Reshaping a nanobody against a VapC45 PIN-like protein

The surface we are looking at, the one our nanobody covers, is a largely hydrophobic patch of helices and loops on a VapC45 PIN-like domain-containing protein from Acetobacteraceae. Every structure and outcome here comes from computation, and no affinity has been measured.

Here is the target: MKFILDENHPPVLARVLEPLAAINDHEAVSVRHLGLEGTKDVDLLHILANPVSKVVLITADKAMSRRRHEVAAIRDTGAVVVIGMKAWNQQPDILERARMLVWWWPTIVRCAENADRGSFLELPWSSSVGALKRWRA

And here is the starting nanobody: EVQLVESGGGQVETGGSLRLSCQASGSTSSISFEAWFRQRPGKEREFVATIDVEVGYPTYGSSVKGRFTISRDNAKSTVYLQMNSLKPEDTAVYYCYADTKGLGSWGQGTQVTVSS

The predicted pose of the binder on its target:
């Protein structure tokens, strides 16, 4: 799987996750490291679409699940979207975001592997790791 | 690191065709996918087409789907954009892009002008 951190996450967080993803032959990159800043989310999903390797978008933008064009692109491309719940947008401390992403990382990977293409996974801000709530667009 | 050089731009009448080429050099075995973007006058850069190197899976922007075809010659490390049924709205600078394991590289661009 290819894990993409959108512009709502500092690009250093992709650098934190990259070696962890590589343990199981996954990739983790940021939009900034791809040199694709300012690319519309719809286009980004199409650029990264691949029938062989599932694309997993990690975002703190909960509104993405409600915008028609982005929902349609998620269906068309077969991406999985991991949506950070409200507290993720409100956490300014990069170290706290990094700690929480690493803490949840095994669960994020397992849930994304098992999710149907075109699914949303809700990532809570919590020190108690549990299942990610899943739903189809 | 890879270097990208676009060619094949120029002037064409509405309804005409052009074929753009993008030659990659350097560490070309590291390329995971290649893409075309364009920047129309007064507009933001927009996605046109992409092709993955491993499988050859193409995707297209909605404004060009059905008119443009992306392809890749793996032996030459060259990606092509066949542009058919050209419209004045397709007038733009066209940029080649390559991803090398999460590091993006851009060409300098080639001008395409579609006259009415």

Residues are numbered sequentially along each chain, without an antibody numbering scheme. At the outset, the binder's CDR1 and framework aromatics gather around target Leu36 and Ile47, CDR2 reaches the target loop from Ala49 to Val52, and CDR3 lies by target Leu34. All substitutions are in the binder, and each design is made from the best so far, which we call the reference.

1. Judged against the starting reference, Phe33Leu, Glu54Ala, Val55Ile and Leu103Tyr confer improved predicted binding. Where binder Leu103 only grazed target His33, tyrosine packs against it and hydrogen-bonds to target Arg15. The longer Ile55 adds target Pro51 to its contact with Val52. Binder Leu33 keeps target Ile47 but gives up Leu48, and position 54 has no steady partner either way. Better packing at 55 and 103 plausibly helps, and all four substitutions carry forward.

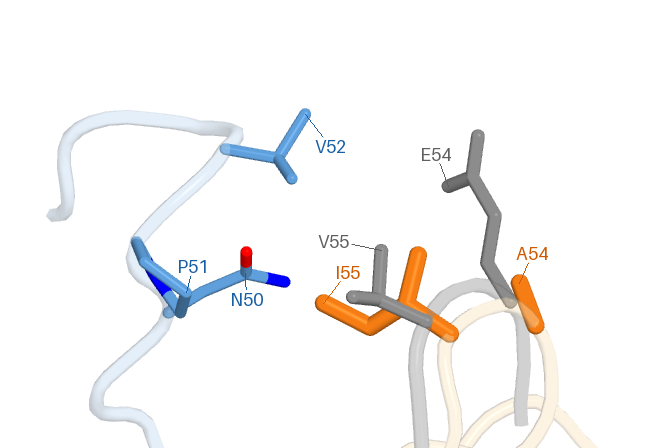
Val55Ile and Glu54Ala appear beside target Asn50, Pro51 and Val52, with old side chains gray, new ones orange and target residues blue. Only one of the repeated predictions is pictured each time, with dashes for its possible hydrogen bonds; only those that persist from model to model count as bonds in the text.

2. With Asp52Gly and Tyr103Arg, the complex is predicted to be far looser than the reference, and no reliable pose emerges. Glycine cannot make binder Asp52's side-chain hydrogen bond to target Asn50, and arginine puts a positive charge where tyrosine bonded to target Arg15. Either could hurt. The reference stays.

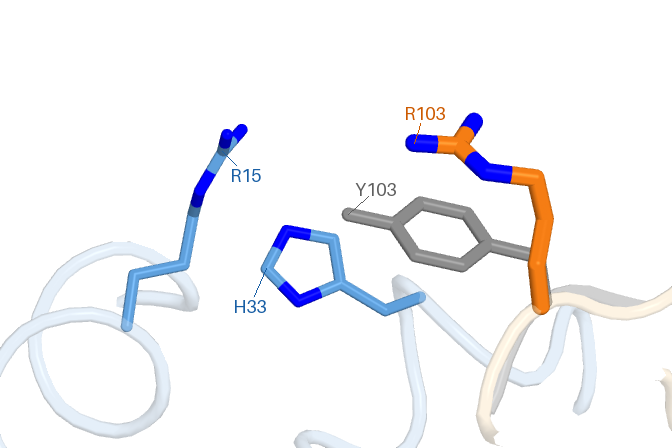
Tyr103Arg is shown with target Arg15 and His33.

3. The Tyr57Glu, Thr59Leu, Tyr97Phe variant models as a much weaker binder, with no dependable placement. Binder Tyr57 had rested on target Pro51, while Thr59 and Tyr97 hydrogen-bonded to the target backbone at His46 and Leu34. Neither leucine nor phenylalanine has a hydroxyl to offer, and glutamate seems a poor partner for proline. We keep the reference.

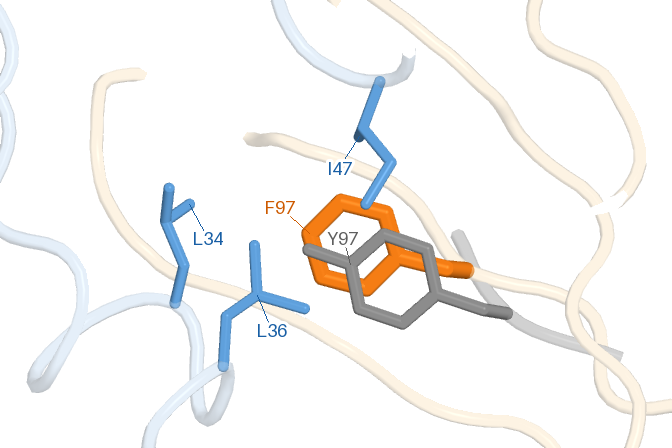
Tyr97Phe is drawn among target Leu34, Leu36 and Ile47.

4. Ile55Gly and Tyr57Asn versus the reference: far weaker by prediction, and set aside. The model cannot settle on a pose. Both substitutions strip hydrophobic bulk from the part of CDR2 that covered target Pro51 and Val52, which may leave too little to grip that loop.

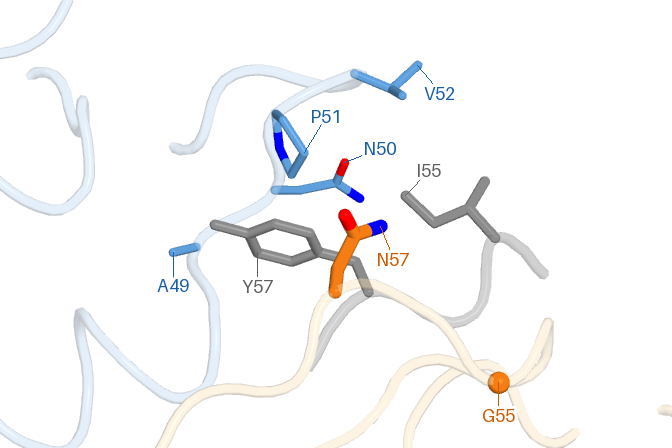
Tyr57Asn and Ile55Gly face target Ala49, Asn50, Pro51 and Val52.

5. Against the reference, Thr100Val and Tyr103Arg improve computed binding, and both carry forward. The contacts do not explain this. Binder position 100 has no steady partner before or after, and Arg103 exchanges tyrosine's contacts with target Arg15 and His33 for a like charge near Arg15. Arginine is evidently tolerable here, which casts suspicion on Asp52Gly in design 2.

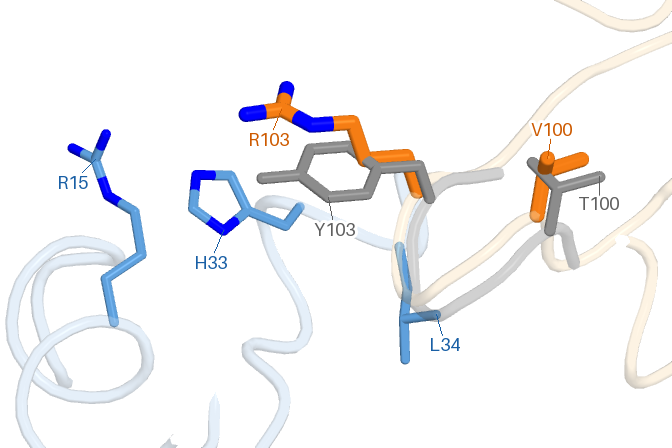
Tyr103Arg and Thr100Val are shown with target Arg15, His33 and Leu34.

6. The complex bearing Leu33Pro, Ile55Thr, Pro58Ala and Lys101Ser is expected to be much looser, and it lacks a credible pose. Binder positions 58 and 101 had no steady contacts, so the likelier causes are the loss of Leu33 from target Ile47 and of Ile55 from target Pro51 and Val52. Proline may also distort CDR1. None is kept.

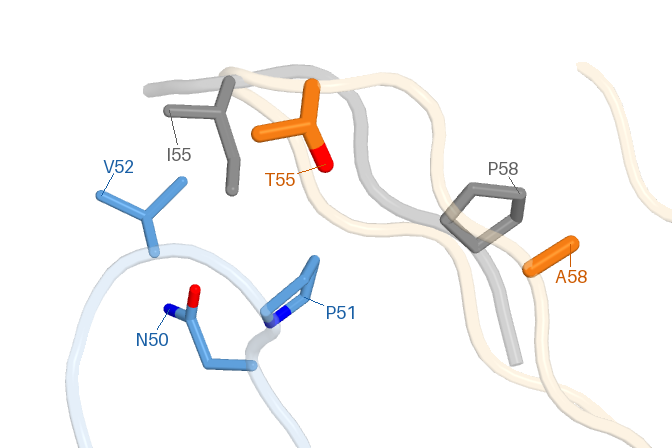
Ile55Thr and Pro58Ala appear near target Asn50, Pro51 and Val52.

7. Modelled with the target, the Leu33Gln, Tyr57Lys, Tyr97Asn, Gly102Ala variant looks far weaker and cannot be placed with confidence. Polar side chains replace the binder's packing against target Ile47, Pro51 and Leu36, probably a poor match for such greasy partners. Binder Gly102 only brushed the target, and the effect of alanine is hidden among the rest. The reference holds.

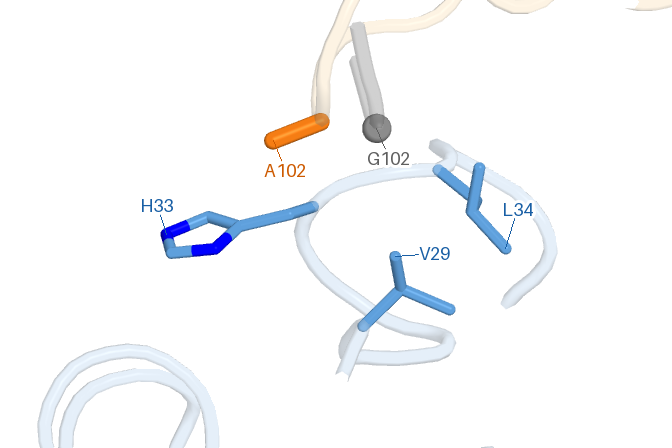
Gly102Ala is shown by target Val29, His33 and Leu34, with the variant laid onto the earlier design's pose.

8. Asp52Asn, Pro58Ala and Arg103Tyr versus the reference: predicted stronger, and all carried forward. Binder Tyr103 packs on target His33 again and removes the like charge beside target Arg15. That is the most plausible source of the gain, since Asn52 merely grazes target Asn50, where aspartate made a hydrogen bond, and position 58 still has no steady contact.

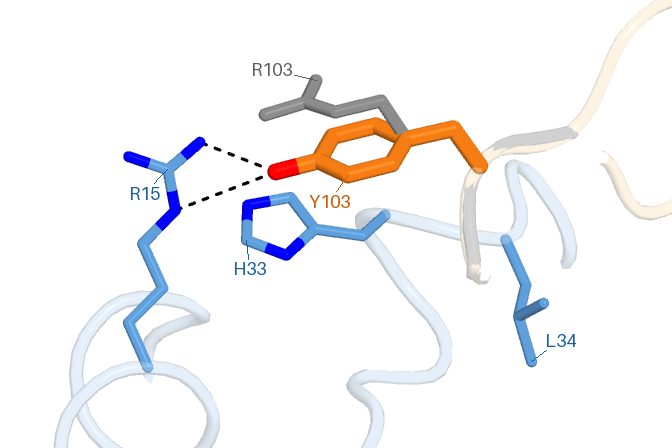
Arg103Tyr is drawn with target Arg15, His33 and Leu34.

9. Judged against this new reference, Tyr57Ala and Tyr103Arg sharply diminish predicted binding and are dropped. Alanine cannot reach target Ala49 and Pro51, and arginine again sits near target Arg15. Notice that the effects spread: binder Phe37 leaves target Ile47 and binder Thr59 loses its bond to the target's His46 backbone, although binder Tyr97 picks up target Leu34. The ring at 57 may steady its neighbours.

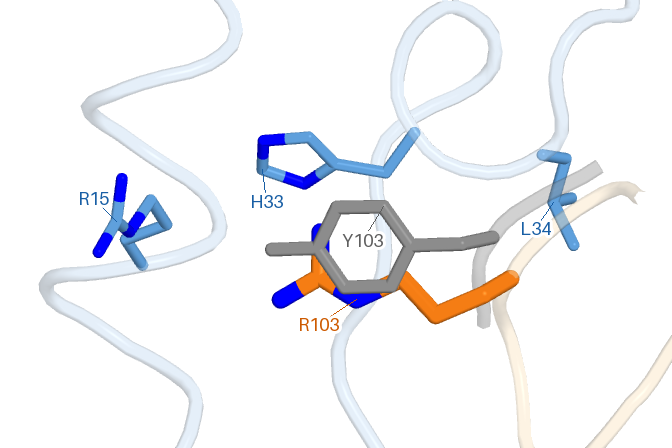
Tyr103Arg appears alongside target Arg15, His33 and Leu34.

10. With Asn52Asp, Ile55Thr and Tyr103Arg, the modelled complex is likely looser, so the reference stands. Binder Asp52 regains its hydrogen bond to target Asn50, and Arg103 both packs on and bonds to target His33. But the like charge by target Arg15 returns, and the smaller Thr55 holds target Val52 while losing Pro51. Extra hydrogen bonds apparently fail to cover those costs.

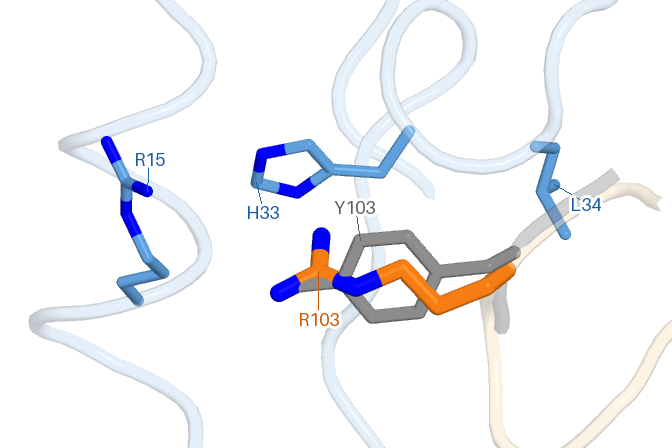
Tyr103Arg is viewed against target Arg15, His33 and Leu34.

11. The Leu33Glu, Thr50Met, Tyr57Asn, Tyr97Val variant is computed to bind much more weakly, with no trustworthy pose. Binder positions 33 and 50 both packed on target Ile47, which would now face a charge and a longer side chain. The rings that covered target Pro51 and Leu36 go too. We cannot apportion the blame, and we keep none of these.

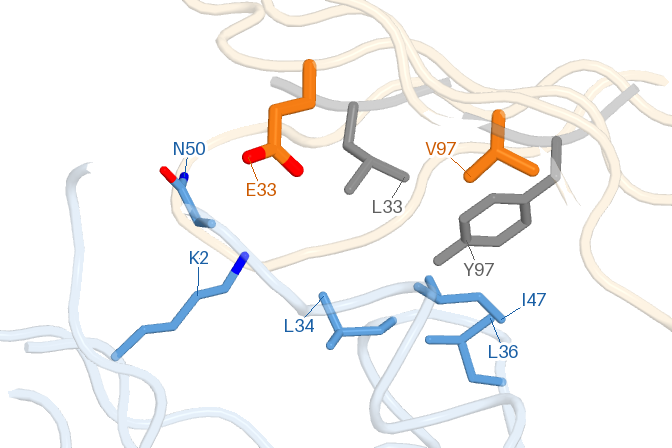
Leu33Glu and Tyr97Val are shown with target Lys2, Leu34, Leu36, Ile47 and Asn50.

12. Ile55Thr and Tyr97Val versus the reference: far weaker in the prediction, and discarded. No convincing pose remains. Because design 10 held its pose with Thr55, suspicion falls on valine, which is probably too short to replace Tyr97 on target Leu36 and has no side-chain donor for the target's Leu34 backbone.

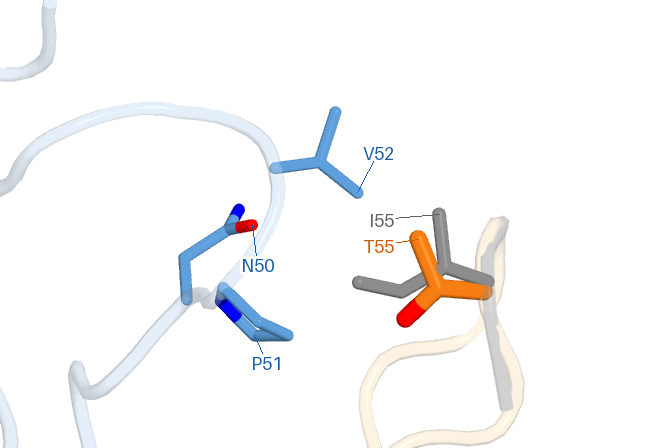
Ile55Thr appears by target Asn50, Pro51 and Val52, with the variant laid onto the earlier design's pose.

13. Against the reference, Tyr57Leu, Tyr97Leu, Asp99Gln and Tyr103Leu greatly diminish expected binding, leaving the pose uncertain. Leucine preserves hydrophobicity but lacks the flat rings that met target Pro51, Leu36 and His33. Glutamine also forfeits binder Asp99's salt bridge to target Lys2. Being greasy may not be enough, and the reference remains.

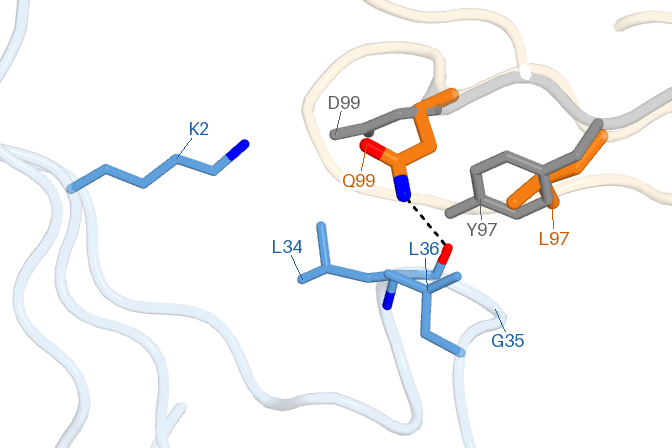
Asp99Gln and Tyr97Leu are drawn with target Lys2, Leu34, Gly35 and Leu36.

14. The complex bearing Tyr97Trp and Gly102Ala is predicted to be tighter, and both carry forward. Tryptophan, whose ring NH can serve as a donor, keeps the hydrogen bond to the target's Leu34 backbone and packs on Leu34 as well as Leu36. Binder Ala102 turns a glancing contact into packing on target Val29, and framework Trp106 gains a bond to the target's Gly35 backbone. The fit seems fuller, though neither substitution is isolated.

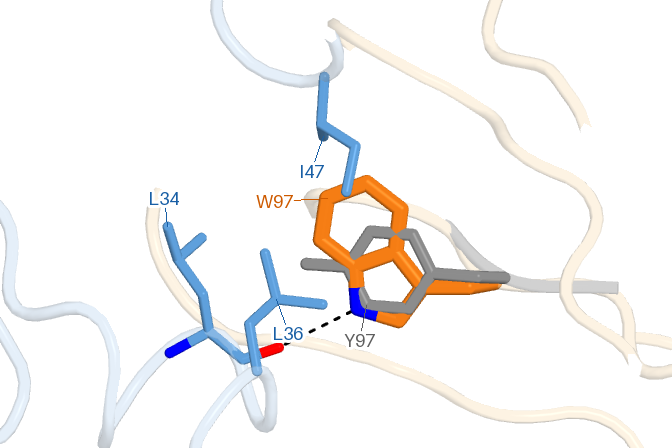
Tyr97Trp is shown among target Leu34, Leu36 and Ile47.

15. In the model, the Leu33Pro, Thr50Ser, Ile55Leu, Gly104Val variant is a far weaker binder, and its pose shifts. Binder positions 33, 37 and 50 largely release target Ile47, Leu55 misses target Val52, and binder Tyr57 leaves target Ala49 and Pro51. Val104 packs on target Leu34, but glycine's backbone bond to target His33 is gone. New contacts with target Glu27, Ala49 and Pro51 apparently do not compensate. We keep the reference.

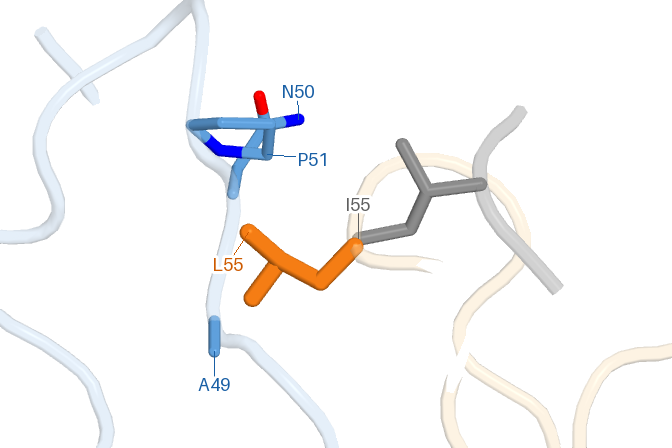
Ile55Leu appears by target Ala49, Asn50 and Pro51, with the old binder laid onto the new pose.

16. Thr50Ile, Tyr57Arg, Thr59Ile and Ala102Ser versus the reference: much weaker as computed, and not retained. Binder Ile50 still meets target Ile47, but Ile59 lacks the hydroxyl for the target's His46 backbone, Arg57 loses target Ala49, and Ser102 only skims target Val29. Binder Leu33 and Asp99 also lose their packing, so small losses probably add up.

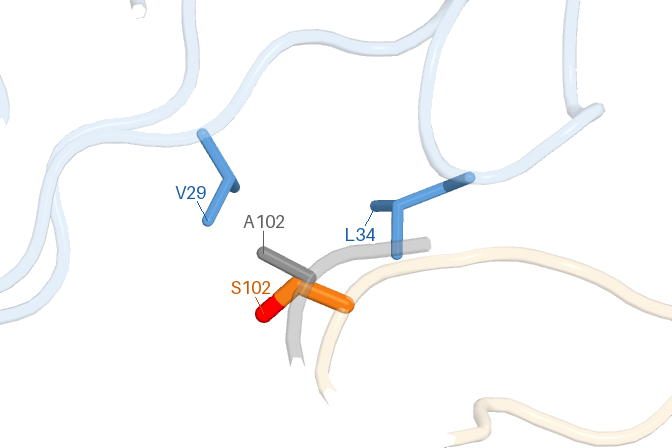
Ala102Ser is drawn beside target Val29 and Leu34.

17. Judged against the reference, Tyr57Ser and Asp99Val diminish predicted binding and are dropped. Serine lets go of target Ala49 and Pro51, while valine keeps target Leu34 but cannot pair with target Lys2. Binder Trp97 slips off the Leu34 side chain, and binder Thr59 loses its backbone partner, just as when position 57 shrank in design 9.

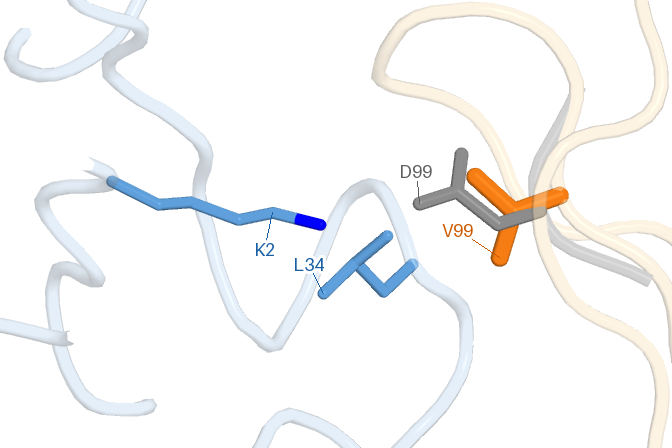
Asp99Val is shown with target Lys2 and Leu34.

18. With Ala102Gly and Tyr103Phe, the predicted complex is about as tight as the reference, which stays. Phenylalanine still packs on target His33, suggesting that the hydroxyl is dispensable. Glycine gives up firm contact with target Val29 at no evident cost, hinting that tryptophan supplied most of design 14's gain.

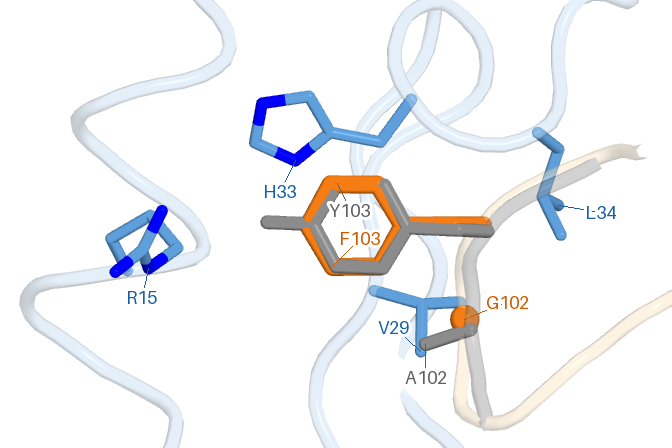
Tyr103Phe and Ala102Gly appear with target Arg15, Val29, His33 and Leu34.

Our best, then, is design 14, with a confidently modelled interface and far better predicted binding than the start. It carries Phe33Leu, Asp52Asn, Glu54Ala, Val55Ile, Pro58Ala, Tyr97Trp, Thr100Val, Gly102Ala and Leu103Tyr.

Its sequence is: EVQLVESGGGQVETGGSLRLSCQASGSTSSISLEAWFRQRPGKEREFVATINVAIGYATYGSSVKGRFTISRDNAKSTVYLQMNSLKPEDTAVYYCWADVKAYGSWGQGTQVTVSS

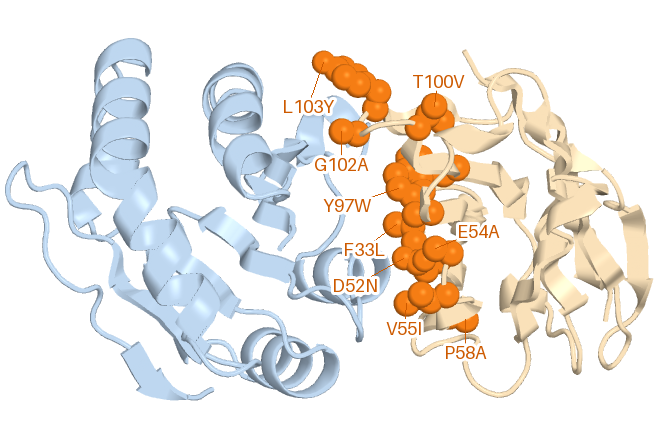
The whole final complex shows the target in pale blue and the binder in pale orange, with side chains that differ from the start as orange spheres.

So what does this target want? Remembering that substitutions always came in groups, the predictions favor hydrophobic cover pinned by hydrogen bonds to the target backbone. At binder 97, that means a large aromatic with a donor, preferably tryptophan, over target Leu34 and Leu36. Binder Tyr57 and Ile55 cover the target's Pro51 loop, while binder Leu33, Phe37, Phe47 and Thr50 surround target Ile47.

The predictions also favor keeping binder Thr59, Gly104 and Trp106 for their bonds to the target backbone, an aspartate at 99 for target Lys2, tyrosine or phenylalanine at 103 for target His33, and a small residue at 102. They disfavor losing the ring at 57 or 97, shrinking 55, and putting proline or a polar residue at 33. Arginine at 103, beside target Arg15, can be tolerated, but on balance the models prefer a ring.